Engineer: Which surface does this minibinder cover on the tunicamycin resistance protein from Bacillota?

Target (partial sequence): MIIWINGTFGVGKTETAKILHKRIPNSYLYDPEEVGFLIRKQLPVELCEEDFQDHEEWRMWNYHLLKKITTETEKIVIVPMTLTNEQYYQEIIGRLKKEGIQLHHFTLVAEPQTIIDRLKKRGDEDNKFIVNRIEKM

Starting binder: VEEVEGSIEVPDLDETITYNLYLFDEDNEDGLLMIIEFTDEDGNTAWFVVYRDGDDIVIEELTDENAALYFALSIEVYLEYMQ

Structure prediction before any mutation:
């Protein structure tokens, strides 16, 4: 199983993943940026992209390593990484899911209240109860 | 909406966090899955909303400065109840 943790810079993805790794038995903290550092060490500078994710090798190697860990071990793999490009998402996460690997993709949001504003507009009786409790805080 | 109570031990803090969980039907128009109210041993509360957006599971923090712990706890609650 893969727990993928997405979110904007500064939301606490890495810290969340570290806490989760301490709490989940038989978990493995996987850092996709290590593949990026390897690529930058081996490629001549004129071949390096500014963003690790733009390297086909970065996408391909992370896919293969994640597949290997999840198919050859019983580990719960925790992956803190922002991956918002649709093509790159499909080349890694989409492909792993299509091949039957259990993957949960979580996006962490520290911004106020988008869902609460939608609940208020709906006016559903259950929604009103929940919104009233939250607003009394 | 189903309301469930639970608790999680956090040994690193020598603390038990209690929670109230509001579970929503799978066919919810807004994609809403759960709302979680965490309460620490001092009575401080934090609110989190978990909803589905396509293939994505979004966790929104509503109230708190100690977000990384509660984000991690919210993921654990999701895995326990939502599969």
């Amino acid at each position: 199983m893969i727990i993928w943790i997405n979110g904007t810079f500064g939301v606490g993805k890495t810290e969340t993943a570290k806490i989760l790794h301490k709490r989940i038995p038989n978990s493995y903290l996987y850092d996709p940026e290590e593949v990026g550092f390897l690529i930058r060490k081996q490629l001549p500078v004129e071949l390096c992209e500014e963003d690790f994710q733009d390297h086909e090798e970065w996408r391909m190697w992370n896919y293969h390593l994640l597949k290997k860990i999840t198919t050859e071990t019983e580990k719960i793999v925790i992956v803190p990484m922002t991956l918002t490009n649709e093509q790159y998402y499909q080349e890694i996460i989409g492909r792993l899911k299509k091949e039957g690997i259990q993957l949960h993709h979580f996006t962490l949001v520290a911004e106020p209240q988008t869902i609460i504003d939608r609940l208020k507009k709906r006016g559903d009786e259950d929604n009103k109860f929940i919104v009233n409790r939250i607003e009394k805080m | 909406v189903e309301e469930v109570e639970g608790s999680i031990e956090v040994p690193d803090l020598d603390e038990t966090i209690t929670y109230n969980l509001y579970l929503f039907d799978e066919d919810n128009e807004d994609g809403l899955l759960m709302i979680i109210e965490f309460t620490d041993e001092d009575g401080n509360t934090a609110w989190f909303v978990v909803y589905r957006d396509g293939d994505d599971i979004v966790i929104e923090e509503l109230t708190d400065e100690n977000a990384a712990l509660y984000f991690a706890l919210s993921i654990e609650v999701y895995l326990e109840y939502m599969q």

Analyst: It covers an exposed strand edge and the helices on either side. The binder's fifth strand pairs with target H105 to V109, its helix lies across target I5, I19, L20 and F106, and its sheet meets target I115, I130 and R133. All structures and binding outcomes here are computed, not measured.

Engineer: With that design as the parent, would F71->K with A72->G be expected to raise or lower binding?

Analyst: Lower it sharply, the prediction says. In the binder's helix, F71 rests against target V11, T16 and L108, and A72 against I19 and L20. The mutant has no reliable placement. Burying a charge and loosening the helix with glycine could each contribute.

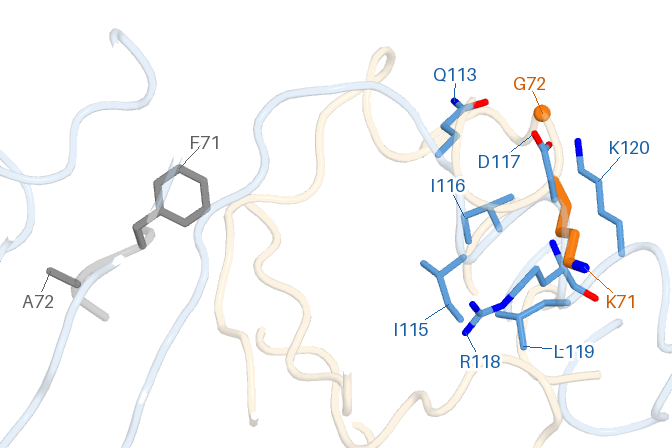
F71->K and A72->G, with old side chains gray, new ones orange, and target residues including I115, I116 and L119 blue. Throughout, dashed lines are the polar contacts of just the one model drawn; the text counts only contacts that most of the models share.

Engineer: Does I75->M with Y78->T make the modelled association less stable?

Analyst: Yes, far less stable in the prediction. Binder I75 nestles among target I5, L20 and F106, and Y78, a helical turn along, also covers F106. No convincing complex emerges, perhaps because that hydrophobic patch loses its cover.

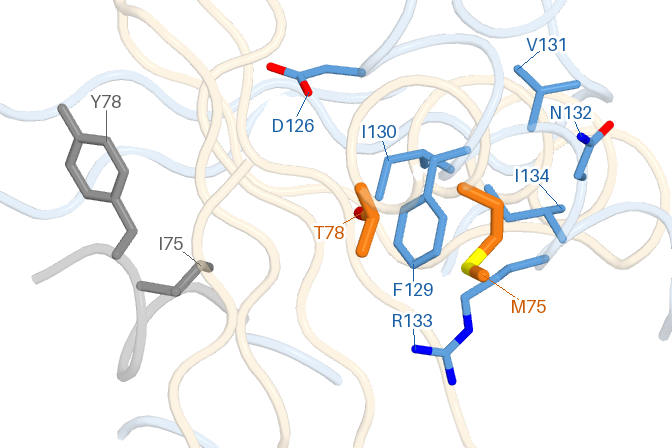
I75->M and Y78->T, shown with target F129, I130 and R133.

Engineer: What does L69->H with L79->R do?

Analyst: It is predicted to impair binding severely. Both leucines belong to the binder's helix, L69 touching target I19 and L79 touching M1, I3 and H104. The mutant's position is uncertain, and the polar replacements cannot be judged separately.

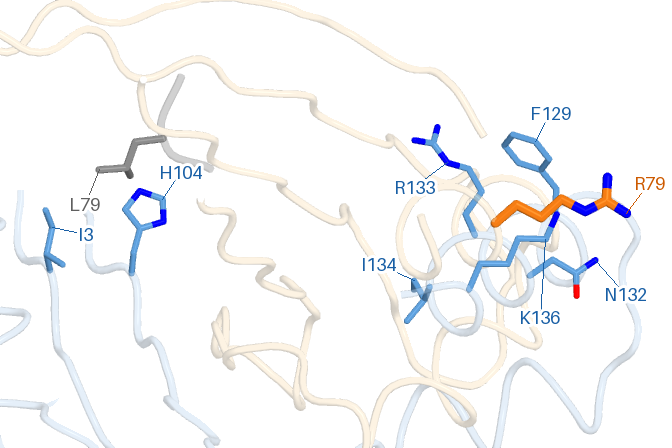
L79->R, shown with target I3, H104 and R133 among others.

Engineer: Is I75->T alone favourable?

Analyst: No, it is modelled as strongly unfavourable, with no dependable binding geometry. Threonine is shorter and carries a hydroxyl, so it probably fills the hydrophobic space among target I5, L20 and F106 poorly.

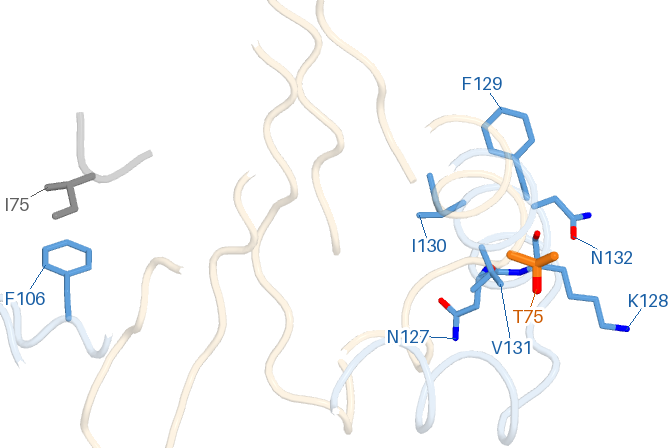
I75->T, shown with target F106, F129 and I130.

Engineer: Is V58->H with L79->N expected to reduce binding?

Analyst: Yes, predicted binding falls steeply. Binder V58, on the pairing strand, only grazes target T107 and V109, whereas L79 supplies real hydrophobic contact. The mutant finds no clear position, and either substitution could be responsible.

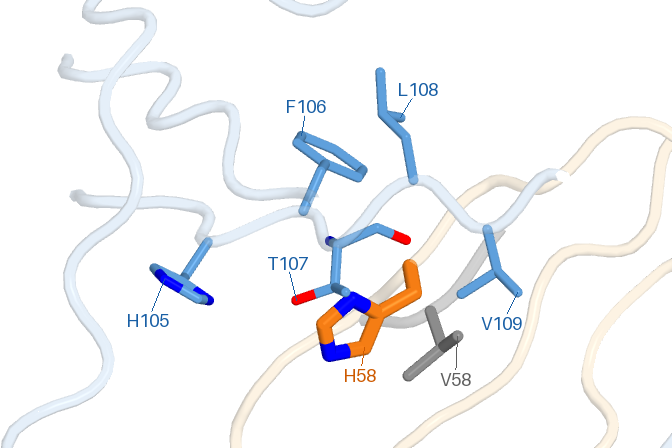
V58->H, shown with target H105 to V109.

Engineer: Does L62->A weaken or strengthen the modelled grip?

Analyst: Neither, the predicted grip is essentially unchanged. In the loop after the pairing strand, binder L62 leans on target I116 and I134. Alanine gives that up but forms a backbone hydrogen bond to target Q113, possibly compensating. The parent remains the starting design.

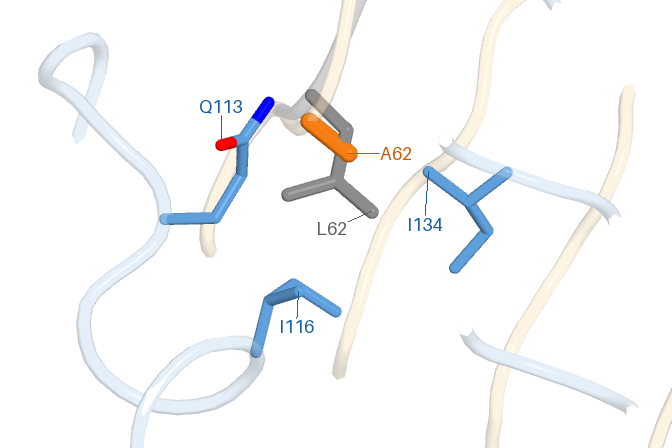
L62->A, shown with target Q113, I116 and I134.

Engineer: Is I75->M with E76->Y predicted to raise or lower binding?

Analyst: Neither is expected, so the parent stays. Methionine keeps the contacts with target I5, L20 and F106. Tyrosine loses the salt bridge to target R23 and only brushes that area, while binder F71 gains contact with target V109. Methionine's fit here casts suspicion on Y78->T in the earlier pair, without isolating it.

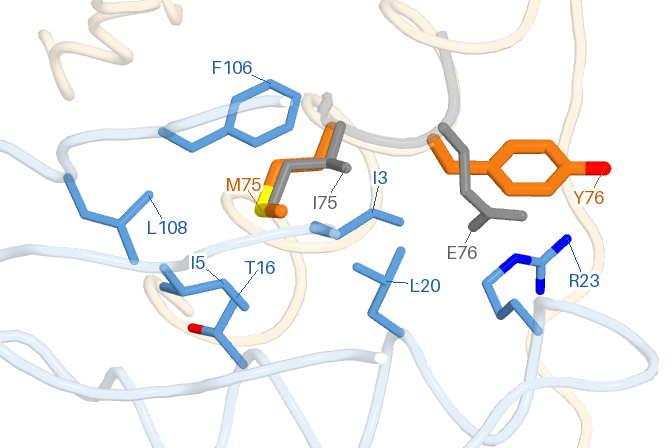
I75->M and E76->Y, shown with target I5, L20, R23 and F106.

Engineer: Does L79->N alone destabilize the predicted association?

Analyst: Yes, greatly, as modelled, and no trustworthy arrangement remains. Asparagine probably cannot replace leucine against target M1, I3 and H104. This substitution would suffice to explain the loss with V58->H, and it suggests arginine is also a poor fit here.

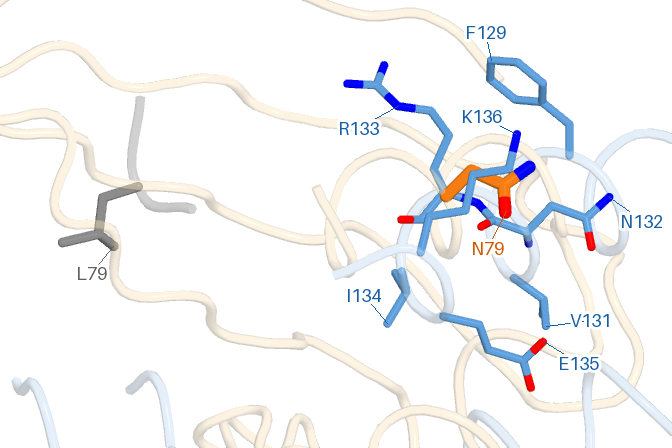
L79->N, shown with target F129, R133 and I134.

Engineer: What does F71->Q do?

Analyst: It badly impairs predicted binding and leaves the binder's placement unresolved. Like lysine earlier, glutamine replaces the ring with a flexible, polar-tipped chain. Target V11, T16 and L108 appear to need a broad nonpolar partner.

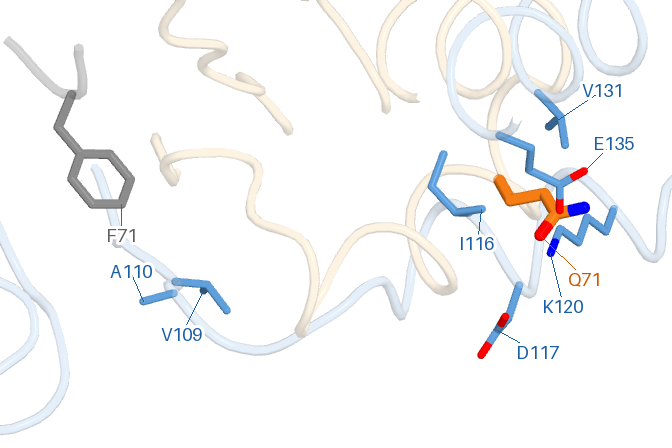
F71->Q, shown with target V109, A110 and I116.

Engineer: Is L69->S favourable?

Analyst: Yes, it is predicted to be highly favourable, and this mutant becomes the parent. Serine scarcely reaches target I19, where leucine rested, and elsewhere binder D30 gains a salt bridge to target R118. The leucine is evidently dispensable, but the local contacts do not explain so large a gain.

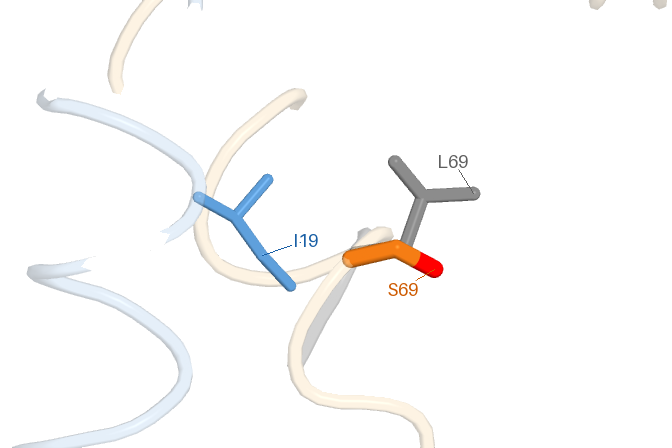
L69->S, shown with target I19.

Engineer: Does D56->S with E61->A reduce predicted binding?

Analyst: No, expected binding rises substantially, and both pass into the parent. On the pairing strand, serine keeps aspartate's hydrogen bonds to target H105 and T107 and adds one to the H105 backbone. Alanine preserves the backbone pairing with target V109. Binder D55 also gains a hydrogen bond to target Y89 and a salt bridge to K97. Smaller, uncharged side chains may let the strand settle better, though neither substitution can take sole credit.

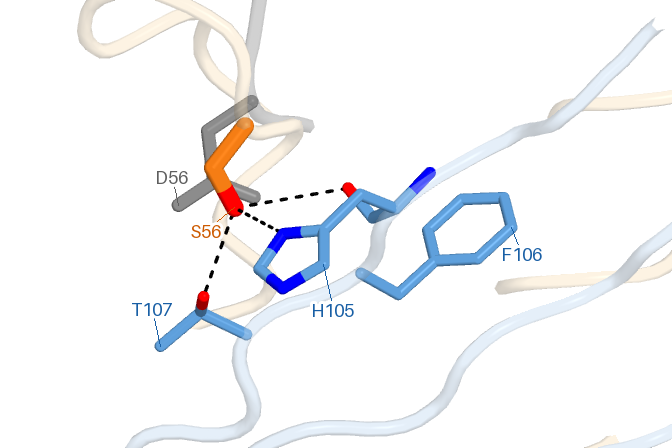
D56->S, shown with target H105, F106 and T107.

Engineer: Is W47->P with D55->G expected to weaken or strengthen the grip?

Analyst: Neither, by prediction, and the parent is kept. On the binder's fourth strand, tryptophan spans target R133, I134 and M137, while proline retains only M137. Glycine surrenders the loop's bonds to target Y89 and K97. Binder D30 gains contact with target L119, but V1, E3 and Y22 all lose interactions. The contacts do not explain this tolerance.

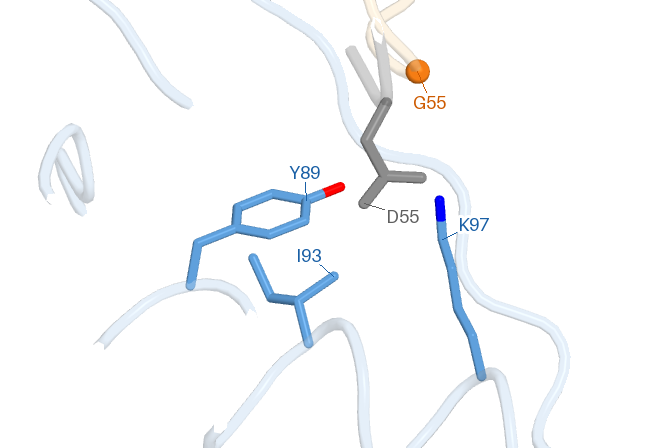
D55->G, shown with target Y89, I93 and K97.

Engineer: Would L73->I be expected to raise or lower binding?

Analyst: It is predicted to lower it a great deal. Binder L73 lies against target R23, and with isoleucine no credible complex forms. Both are hydrophobic, so the likely problem is isoleucine's branching near the backbone, which suits a helix less well and changes the packing shape.

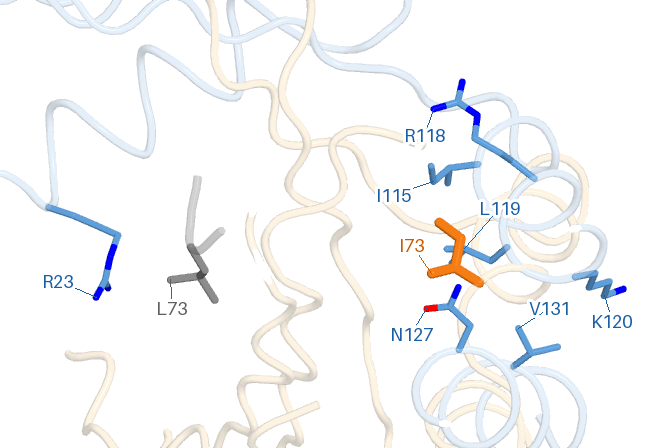
L73->I, shown with target R23, I115 and L119.

Engineer: Does V49->L with A61->F make the computed association less stable?

Analyst: Yes, much less stable in the model. Leucine, on the binder's fourth strand, still meets target I115, and phenylalanine still pairs by its backbone with V109. However, binder L62 shifts from target I116 to P112, and the salt bridges from binder E3 and E29 to target R133 and R122 disappear. Extra bulk at either position may displace the binder.

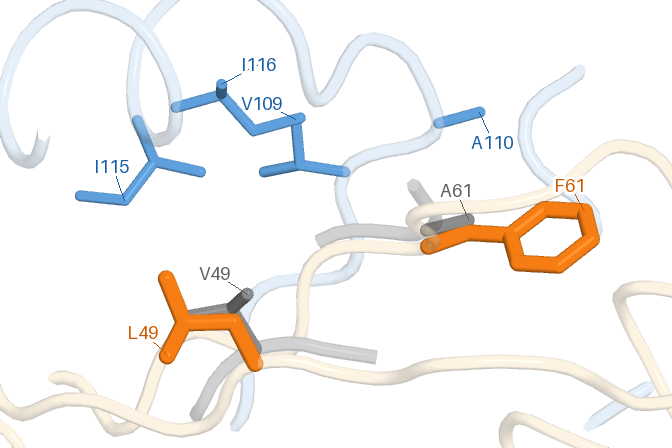
V49->L and A61->F, shown with target V109, A110, I115 and I116.

Engineer: What does N20->R do?

Analyst: It leaves predicted binding about the same, so it is not adopted. On the binder's second strand, asparagine hardly meets target R133. Arginine brings a like charge close to it, while binder F71 gains contact with target V109. Any repulsion seems mild or offset.

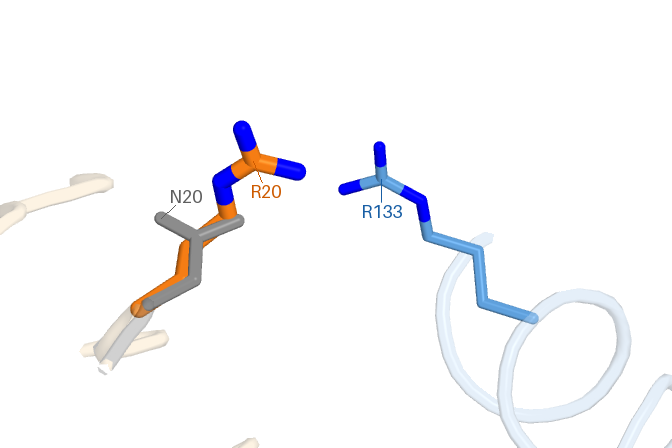
N20->R, shown with target R133.

Engineer: Is I8->F with E80->K favourable?

Analyst: It is computed to be neutral, and the parent stands. Either residue at position 8, on the binder's first strand, only skims target R23, and helix position 80 makes no lasting contact. Binder D12 gains a salt bridge to target K22 and E29 settles against R122, without evident benefit.

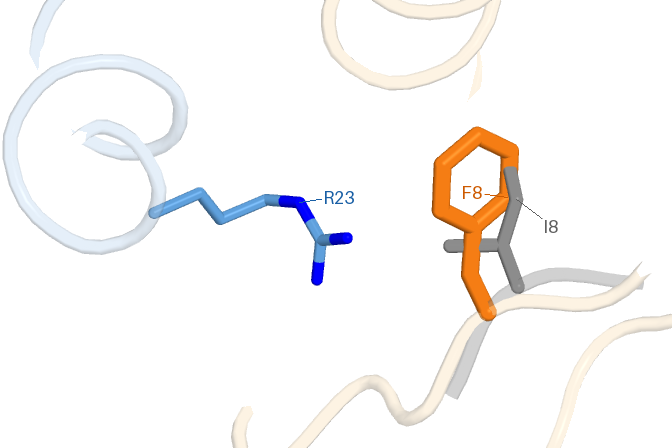
I8->F, shown with target R23.

Engineer: Which design is best overall?

Analyst: The one carrying L69->S, D56->S and E61->A. It has a confidently modelled interface and is predicted to bind far better than the start.

Final binder: VEEVEGSIEVPDLDETITYNLYLFDEDNEDGLLMIIEFTDEDGNTAWFVVYRDGDSIVIEALTDENAASYFALSIEVYLEYMQ

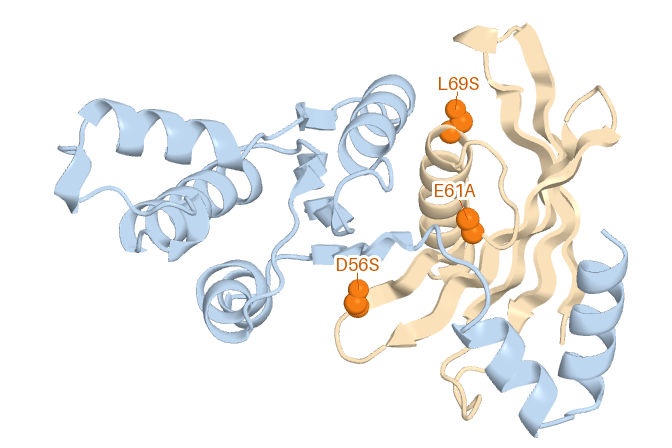
The whole final complex, with the target pale blue, the binder pale orange, and side chains that differ from the start as orange spheres.

Engineer: What does this target want from a binder?

Analyst: The predictions favour a hydrophobic helix face beside a paired strand. On the helix, they favour an aromatic ring at binder 71 against target V11, T16 and L108, isoleucine or perhaps methionine at 75 against I5, L20 and F106, and leucine at 79 against I3 and H104. Leucine beats isoleucine at 73, and serine beats leucine at 69. A72 and Y78 look worth keeping, though neither is changed alone.

On the strand, binder 57, 59 and 61 make backbone hydrogen bonds along target H105 to V109, and serine at 56 with alanine at 61 is the preferred combination. Positions 8, 20, 47, 55, 62, 76 and 80 appear more forgiving. The predictions argue against polar residues at 71, 75 or 79, and against enlarging 49 and 61 together.